The target was the kinesin light chain of Amphimedon queenslandica.

Target sequence: YCCGAERNVVALRLLYRVMYLIMLTLGEDHPEMSNVDFNIGLLLSNAGHYEESQAYLESARRLQNK

Starting antibody Fv, numbered sequentially along each chain: VH: EVQLVESGGDLVKPGGSLKLSCAASGFTFSRYVMSWVRQTPDKRLEWVATINRSGSSTYYPDTVKGRFTISRDNAKNTLYLQMSSLKSEDTAMYYCTRDLLGSDYVPMPMRYWGQGTSVTVSS VL: NIMMTQSPSSLAVSAGEKVTMNCKSSQSLYDDILDENALAWYQQKPGQSPKLLIYWASKRESGVPDRFTGSGSGTDFTLTISSVQTEDLAVYYCHQYVDYDSQTFGGGTKLEIK

This is the structural model for those sequences.
């Protein structure tokens, strides 16, 4: 079971691929972008970066409410 | 429609200070990485400053580090550039820019540019 | 600092001609985690702000005509306009964004239409 460096690589690939797909298909500020921010928040929380994680989770919630 | 509107450019003397503003609309401001880029009279483009989503991380080239401060107010949808110890080589059109996808972890190119605000540093 | 060198500095062509312009970096722009090159091209028409054309070396921004093609990798990059139109009169800039604390633009290539 690997360290936070492996999780950062996964987060970067997920972030880039999902954000790019959503931008192409739905638009850059579409509520579906919230799933990307949510997953980043989870990865940051699991890595112990709680303050930054909270910012991403709040961004995801705001996008859902749109 | 994404809009970035710079203001605050002026004529100032060397050694002076100036604060630029960029009013943003048409997108969720707090989700994007923002930058300032300047264009000198010879038409060269120079990156000046970058700030992450929350404002917790800022980045500068050596040419302005220690003299310029980028900041943002996410409640007011406004980006700032505080310039001090101005030199003649700081004379330029200053553009506010927004990144492509709003990624703190993957640097992105500048998708949207404002119209610019002109700064002249002359005695 | 990654130096960006563009060539030629200017050129003039007739409408309908093919144009190739080059951008070279002093260091590789390749990101092996993303499998992408951190290189963008911008177009600046007279009196206007720069406009994004190409990102990640070869991806065309939305609304950019098919005649614009970006190619290259590592340190050598090319912007090609397959059939130049009169509205393509502009200065073209390359930009490296490998890291947030190290970003540089090329000196530009001025394209004129005869």
């Amino acid at each position: 079971y690997c360290c936070g460096a492996e999780r950062n690589v996964v987060a970067l690939r997920l972030l880039y691929r999902v954000m790019y797909l959503i931008m192409l298909t739905l638009g850059e500020d579409h509520p579906e972008m919230s799933n990307v921010d949510f997953n980043i928040g989870l990865l940051l929380s699991n890595a112990g970066h709680y303050e930054e994680s909270q910012a991403y989770l709040e961004s995801a919630r705001r996008l859902q409410n749109k | 429609e994404v809009q970035l509107v710079e203001s605050g450019g002026d004529l100032v003397k060397p050694g002076g200070s100036l604060k630029l503003s960029c009013a943003a609309s048409g997108f969720t401001f707090s989700r994007y990485v923002m930058s300032w880029v300047r264009q000198t009279p010879d038409k060269r483009l120079e990156w000046v400053a970058t700030i992450n989503r929350s404002g917790s991380s800022t980045y500068y080239p050596d040419t302005v580090k220690g003299r310029f401060t980028i900041s943002r107010d996410n409640a007011k949808n406004t980006l700032y550039l505080q310039m001090s110890s101005l030199k003649s080589e700081d004379t330029a059109m200053y553009y506010c820019t927004r990144d492509l996808l709003g990624s703190d972890y993957v640097p992105m190119p500048m998708r949207y540019w404002g119209q610019g605000t002109s700064v002249t540093v002359s005695s | 600092n990654i130096m960006m060198t563009q060539s030629p500095s200017s050129l003039a062509v007739s409408a309908g001609e093919k144009v190739t312009m080059n951008c070279k970096s002093s260091q590789s722009l390749y990101d092996d985690i993303l499998d992408e090159n951190a290189l963008a091209w911008y177009q600046q028409k007279p009196g206007q702000s720069p406009k994004l054309l190409i990102y990640w070396a070869s991806k065309r921004e939305s609304g950019v005509p098919d005649r614009f093609t970006g190619s290259g990798s590592g340190t050598d990059f090319t912007l090609t306009i397959s059939s130049v139109q009169t509205e393509d009169l502009a200065v073209y800039y390359c930009h490296q964004y490998v890291d947030y604390d190290s970003q540089t633009f090329g000196g530009g290539t001025k394209l004129e239409i005869k």

Every structure and binding effect here came from computer prediction, and none was measured.

## Mutant 1

We begin with VH Y112D and VL W56D. VH Tyr112 grazed the target's Glu28, and VL Trp56 lay against its Tyr16. In this mutant, the predicted interaction was weakened. No reliable pose emerged, but losing aromatic packing or bringing an acid near Glu28 could have been responsible.

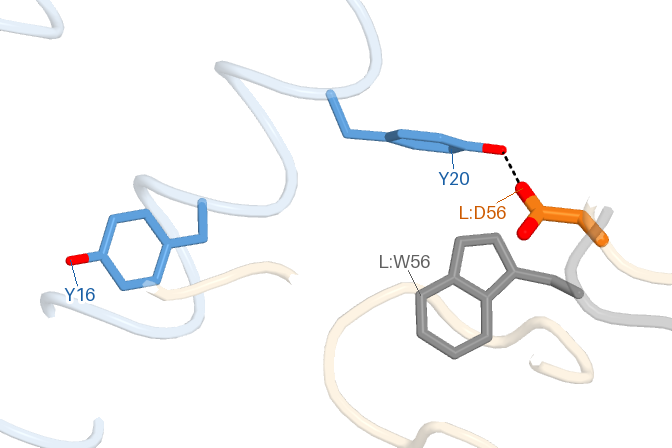
VL W56D near target Tyr16 and Tyr20, with the old side chain gray, the new one orange and target residues blue. Each close-up shows one of several predicted models, with close polar atoms joined by dashes; a bond that most other predictions lack is treated as absent in the text.

## Mutant 2

Next came VH S30T and L100R. Ser30 hydrogen-bonded to target Arg62, and Leu100 rested on target Met23. Owing to this pair, the modelled complex weakened sharply and could not be placed with confidence. Arginine plausibly suited the greasy methionine poorly, though neither mutation was tested alone.

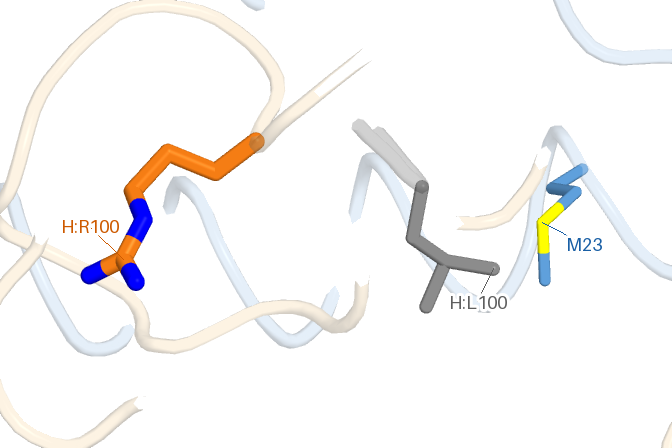
VH L100R near target Met23, with the mutant laid onto the parent's pose.

## Mutant 3

VH R31Q replaced a CDR-H1 arginine that formed salt bridges with the target's Asp29 and Asp37 and touched its Leu63. What it did, basically, was greatly reduce predicted binding. The pose became uncertain. Glutamine can hydrogen-bond, so the missing ingredient was probably arginine's charge or reach.

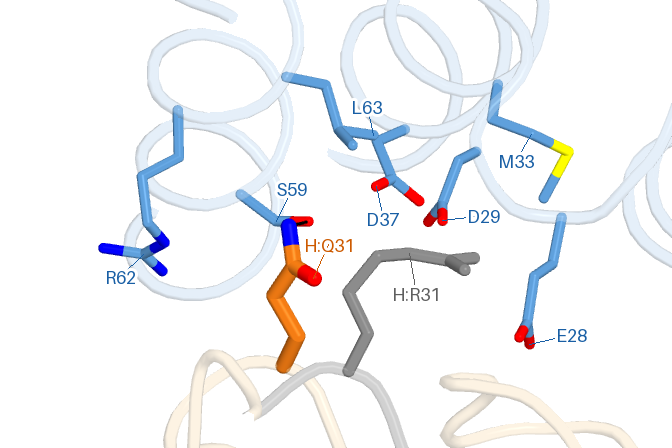
VH R31Q among target Asp29, Asp37 and Leu63.

## Mutant 4

VH L101R, G102M and D104V all fell in CDR-H3. Leu101 nestled against target Met19, Tyr20 and Met23, Gly102 brushed Met19, and Asp104 packed and hydrogen-bonded with target Tyr56, near Glu52. Carrying these mutations, the modelled complex appeared far less stable than the parent. With no trustworthy pose, we can only suspect a buried charge or crowding where the glycine had been.

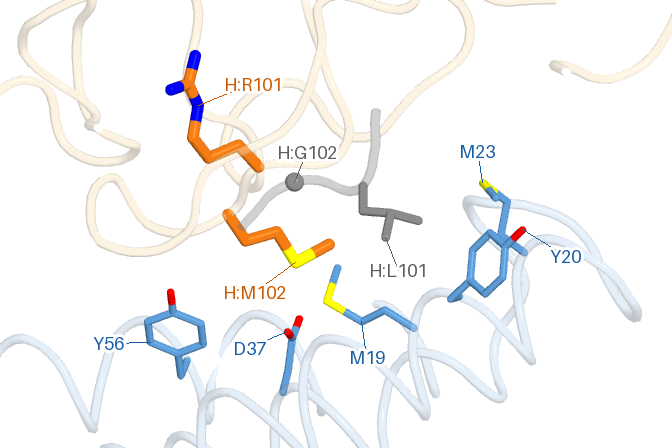
VH L101R and G102M, laid onto the parent's pose, near target Met19, Tyr20 and Met23.

## Mutant 5

VH S103N changed a CDR-H3 serine with no lasting target contact. The predicted interaction was strengthened, and this mutant became the parent. Asn103 packed against target Met19, perhaps filling space that serine left open. Elsewhere, VL Ile33 reached target Leu14, while VH Ser30 and Tyr105 let go of target Arg62 and Leu44, respectively.

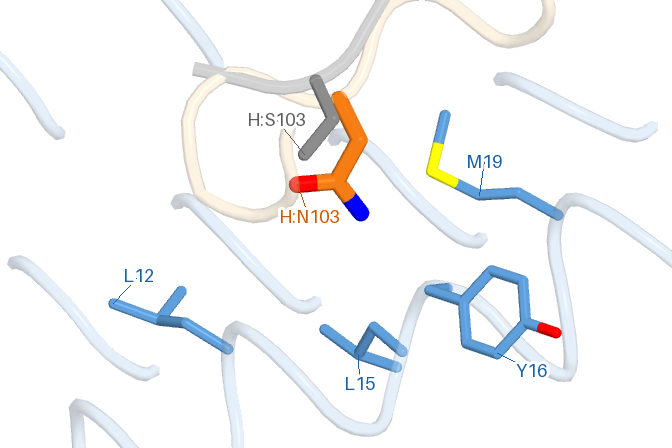
VH S103N beside target Leu15, Tyr16 and Met19.

## Mutant 6

Here we had VH N103L and M108S with VL E36I. Asn103 touched target Met19, Met108 and Glu36 both leaned on target Tyr16, and Glu36 also hydrogen-bonded to it. With these mutations, the computed complex weakened greatly and had no dependable pose. Stripping support from Tyr16 may have hurt, but so may the leucine.

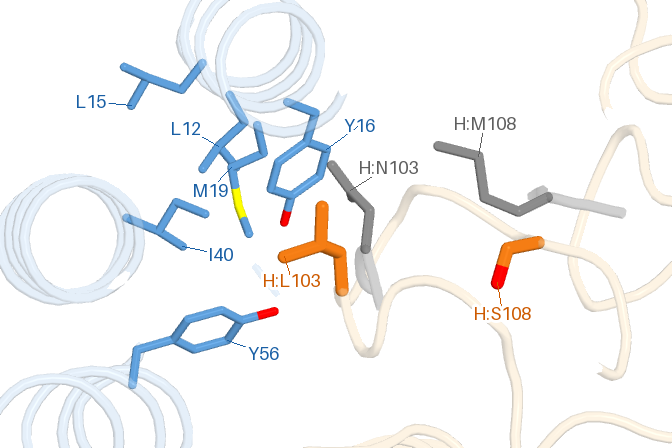
VH N103L and M108S near target Tyr16 and Met19.

## Mutant 7

VH D104T, by itself, replaced the aspartate that hydrogen-bonded to target Tyr56. Its effect was to cut predicted binding steeply, leaving the pose unresolved. Threonine can also hydrogen-bond, and the contacts did not explain the drop.

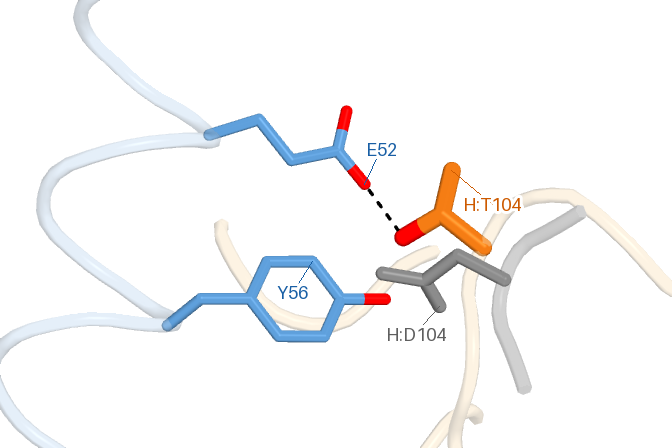
VH D104T beside target Glu52 and Tyr56.

## Mutant 8

Now to VL L34V, D35E and D99S. In CDR-L1, Leu34 packed against target Arg13 and Tyr16, its backbone bonded to Arg17, which Asp35 only skimmed. Asp99, in CDR-L3, had no regular contact. The modelled complex appeared more stable than the parent and took its place.

Glu35 formed a salt bridge with target Arg17, and Val34 packed and made a backbone hydrogen bond with Tyr16. Ser99 stayed clear, and VL Glu36 lost its bond to Tyr16. Glutamate's extra reach was a plausible reason, though it was never isolated.

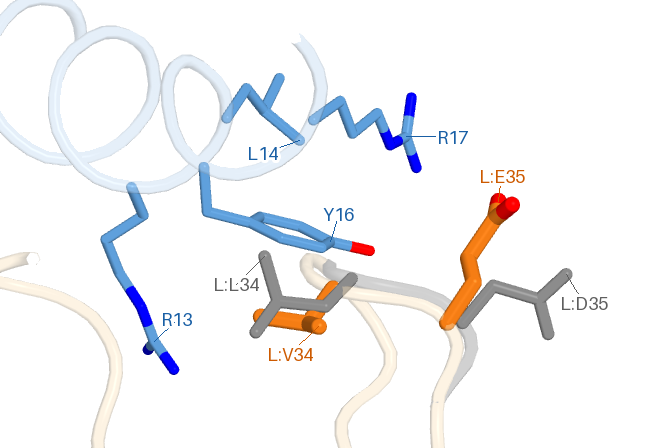
VL L34V and D35E near target Arg13, Tyr16 and Arg17.

## Mutant 9

VH D104T returned, this time with VL D31N. Asp104 hydrogen-bonded to target Tyr56, and Asp31 formed a salt bridge with target Arg13. In this mutant, the predicted interaction was strengthened, and both mutations were carried forward.

The pose shifted. Thr104 packed against target Glu52 and Tyr56, bonding to Tyr56 through side chain and backbone, while Asn31 disengaged. VH Arg31 picked up target Asp37 and Ser59, though some other VH contacts were lost. Removing an acid beside Glu52 may have helped, but D104T had fared badly in mutant 7, so its value apparently depended on the VL changes.

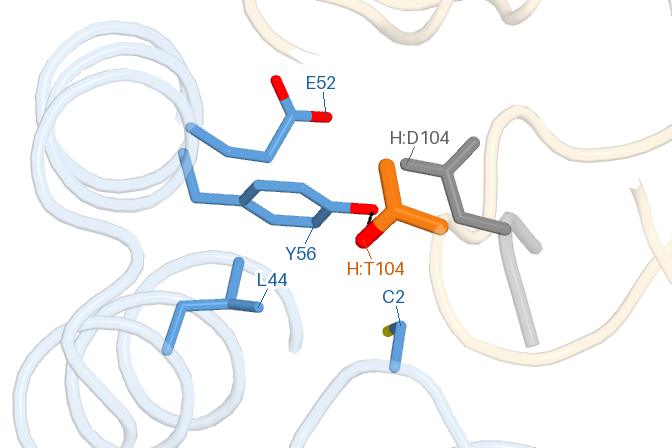
VH D104T near target Leu44, Glu52 and Tyr56.

## Mutant 10

This one combined VH N103I and T104D with VL V34L. Asn103 touched target Met19, Thr104 met target Glu52 and Tyr56, and Val34 sat on target Tyr16. Owing to these mutations, the predicted complex weakened markedly.

Ile103 added contact with target Tyr16, and Leu34 lay against target Arg17 and Tyr20. Asp104 kept its grip on Tyr56 but put a negative charge beside Glu52, while VH Thr28 and Tyr32 lost target Asp29. Repulsion and that loosened edge may have outweighed the new packing.

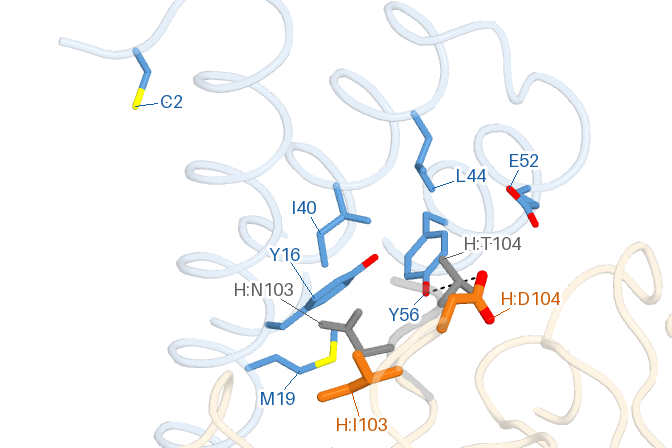
VH T104D and N103I near target Tyr16, Met19, Glu52 and Tyr56.

## Mutant 11

VH R53Y was paired with N103L. Arg53, in CDR-H2, formed a salt bridge with target Asp37 and contacted Glu52 and Tyr56, while Asn103 touched target Met19. Together they reduced expected binding severely, and no credible pose remained. Tyrosine could not replace the charge facing Asp37, a possible cause, although N103L had also been part of the poorly performing mutant 6.

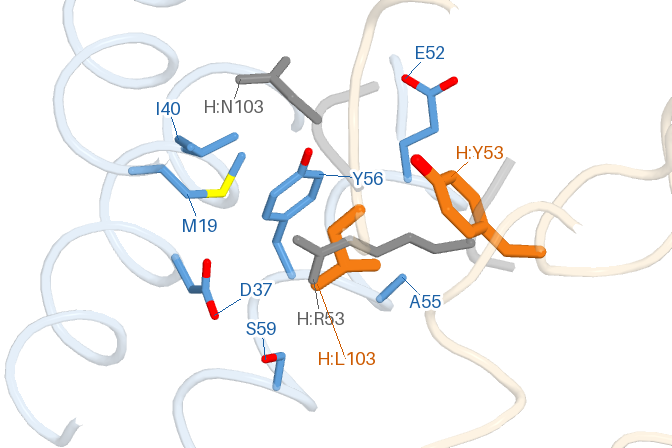
VH R53Y and N103L near target Met19, Asp37, Glu52 and Tyr56.

## Mutant 12

Consider VH R31I, S56G and Y112R. Arg31 engaged target Asp29, Asp37, Ser59 and Leu63, Ser56 touched target Glu51, and Tyr112 was just within reach of target Glu28. Carrying these, the computed complex appeared much less stable than the parent.

In a shifted pose, Ile31 kept only target Ser59, Gly56 and Arg112 made no persistent contact, and VH Thr28 and Tyr32 lost target Asp29. The missing salt bridges were the likeliest cause, echoing R31Q.

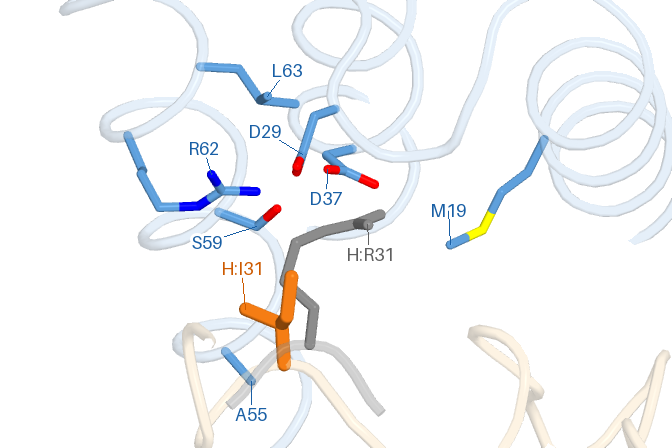
VH R31I near target Asp29, Asp37 and Ser59.

## Mutant 13

VH M108W changed a CDR-H3 methionine that lay against target Tyr16. Here the predicted interaction was weakened. Trp108 settled on target Tyr20 and Met23 instead, and the pose moved, parting VH Arg31 from target Asp37 and breaking the hydrogen bonds from VH Thr28 and Tyr32 to target Asp29. The bulky ring probably nudged the antibody out of register.

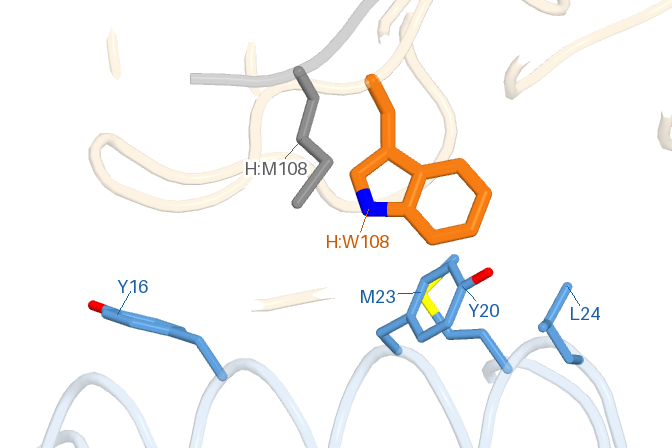
VH M108W among target Tyr16, Tyr20 and Met23.

## Mutant 14

VH S54A and R111T came with VL I33V. Ser54 touched target Glu51 and hydrogen-bonded to Glu52, Arg111 formed a salt bridge with target Glu28, and Ile33 contacted target Leu12 and Arg13. With these mutations, the modelled complex weakened greatly.

Ala54 kept only Glu51, Thr111 fell out of contact, and Val33 traded Leu12 for target Arg17. VH Thr28 and Tyr32 again lost target Asp29. Removing polar partners from the target's acids plausibly contributed.

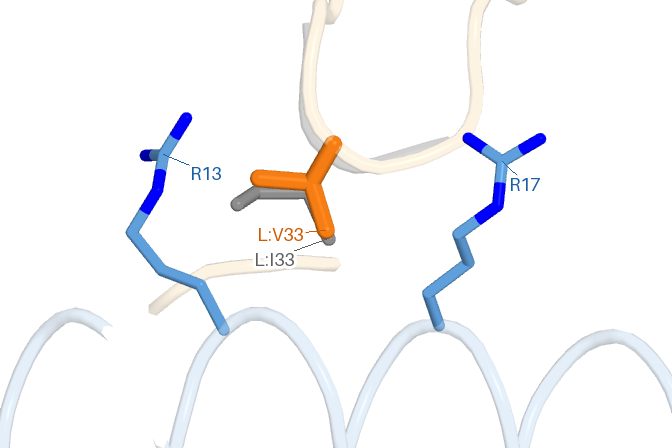
VL I33V near target Arg13 and Arg17, with the parent laid onto the new pose.

## Mutant 15

VH R31Y put an aromatic ring in place of the arginine spanning target Asp29, Asp37, Ser59 and Leu63. What it did was drastically reduce predicted binding, with no convincing pose. Size and a hydroxyl apparently could not substitute for positive charge.

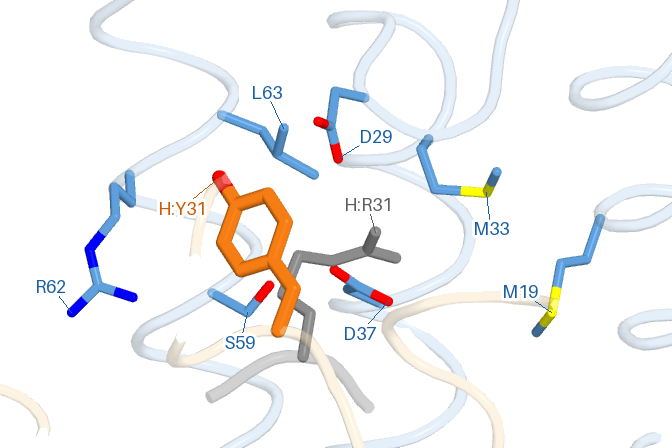
VH R31Y near target Asp29, Asp37, Ser59 and Leu63.

## What the predictions favored

The best design was mutant 9, carrying VH S103N and D104T and VL D31N, L34V, D35E and D99S. It was predicted to bind far better than the starting antibody, with a confidently modelled interface.

Final sequence: VH: EVQLVESGGDLVKPGGSLKLSCAASGFTFSRYVMSWVRQTPDKRLEWVATINRSGSSTYYPDTVKGRFTISRDNAKNTLYLQMSSLKSEDTAMYYCTRDLLGNTYVPMPMRYWGQGTSVTVSS VL: NIMMTQSPSSLAVSAGEKVTMNCKSSQSLYNDIVEENALAWYQQKPGQSPKLLIYWASKRESGVPDRFTGSGSGTDFTLTISSVQTEDLAVYYCHQYVSYDSQTFGGGTKLEIK

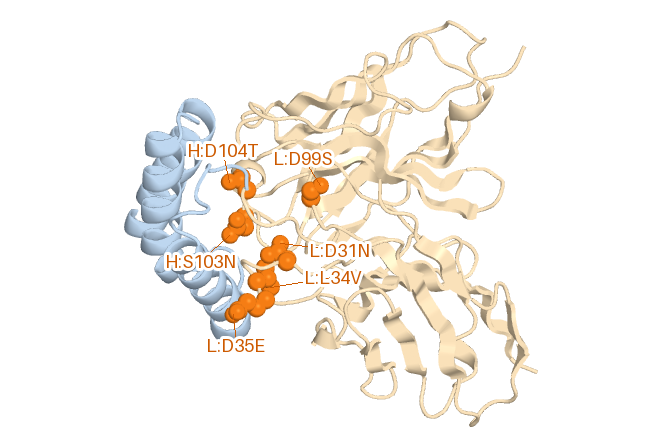
The final complex, with the target pale blue, the antibody pale orange and side chains that differ from the start as orange spheres.

The predictions favored arginines facing the target's acids: VH Arg31 at Asp29 and Asp37, VH Arg53 at Asp37, and VH Arg98 and Arg111 at Glu28. Evidence was clearest for Arg31, where single mutations were very costly. Hydrogen bonds from VH Thr28 and Tyr32 to target Asp29 also marked the favored pose.

On the target's Tyr16, Met19, Tyr20 and Met23, they favored nonpolar packing from VH Leu100, Leu101 and Met108 and VL Val34, with asparagine at VH 103. Neutral polar residues, VH Ser54 and Thr104, suited target Glu52, the threonine only alongside the VL changes. VL Glu35 complemented target Arg13 and Arg17.

They argued against tryptophan at VH 108 and, less firmly because these came with other mutations, against charges on the nonpolar patch, leucine or isoleucine at VH 103, and restoring an acid beside target Glu52.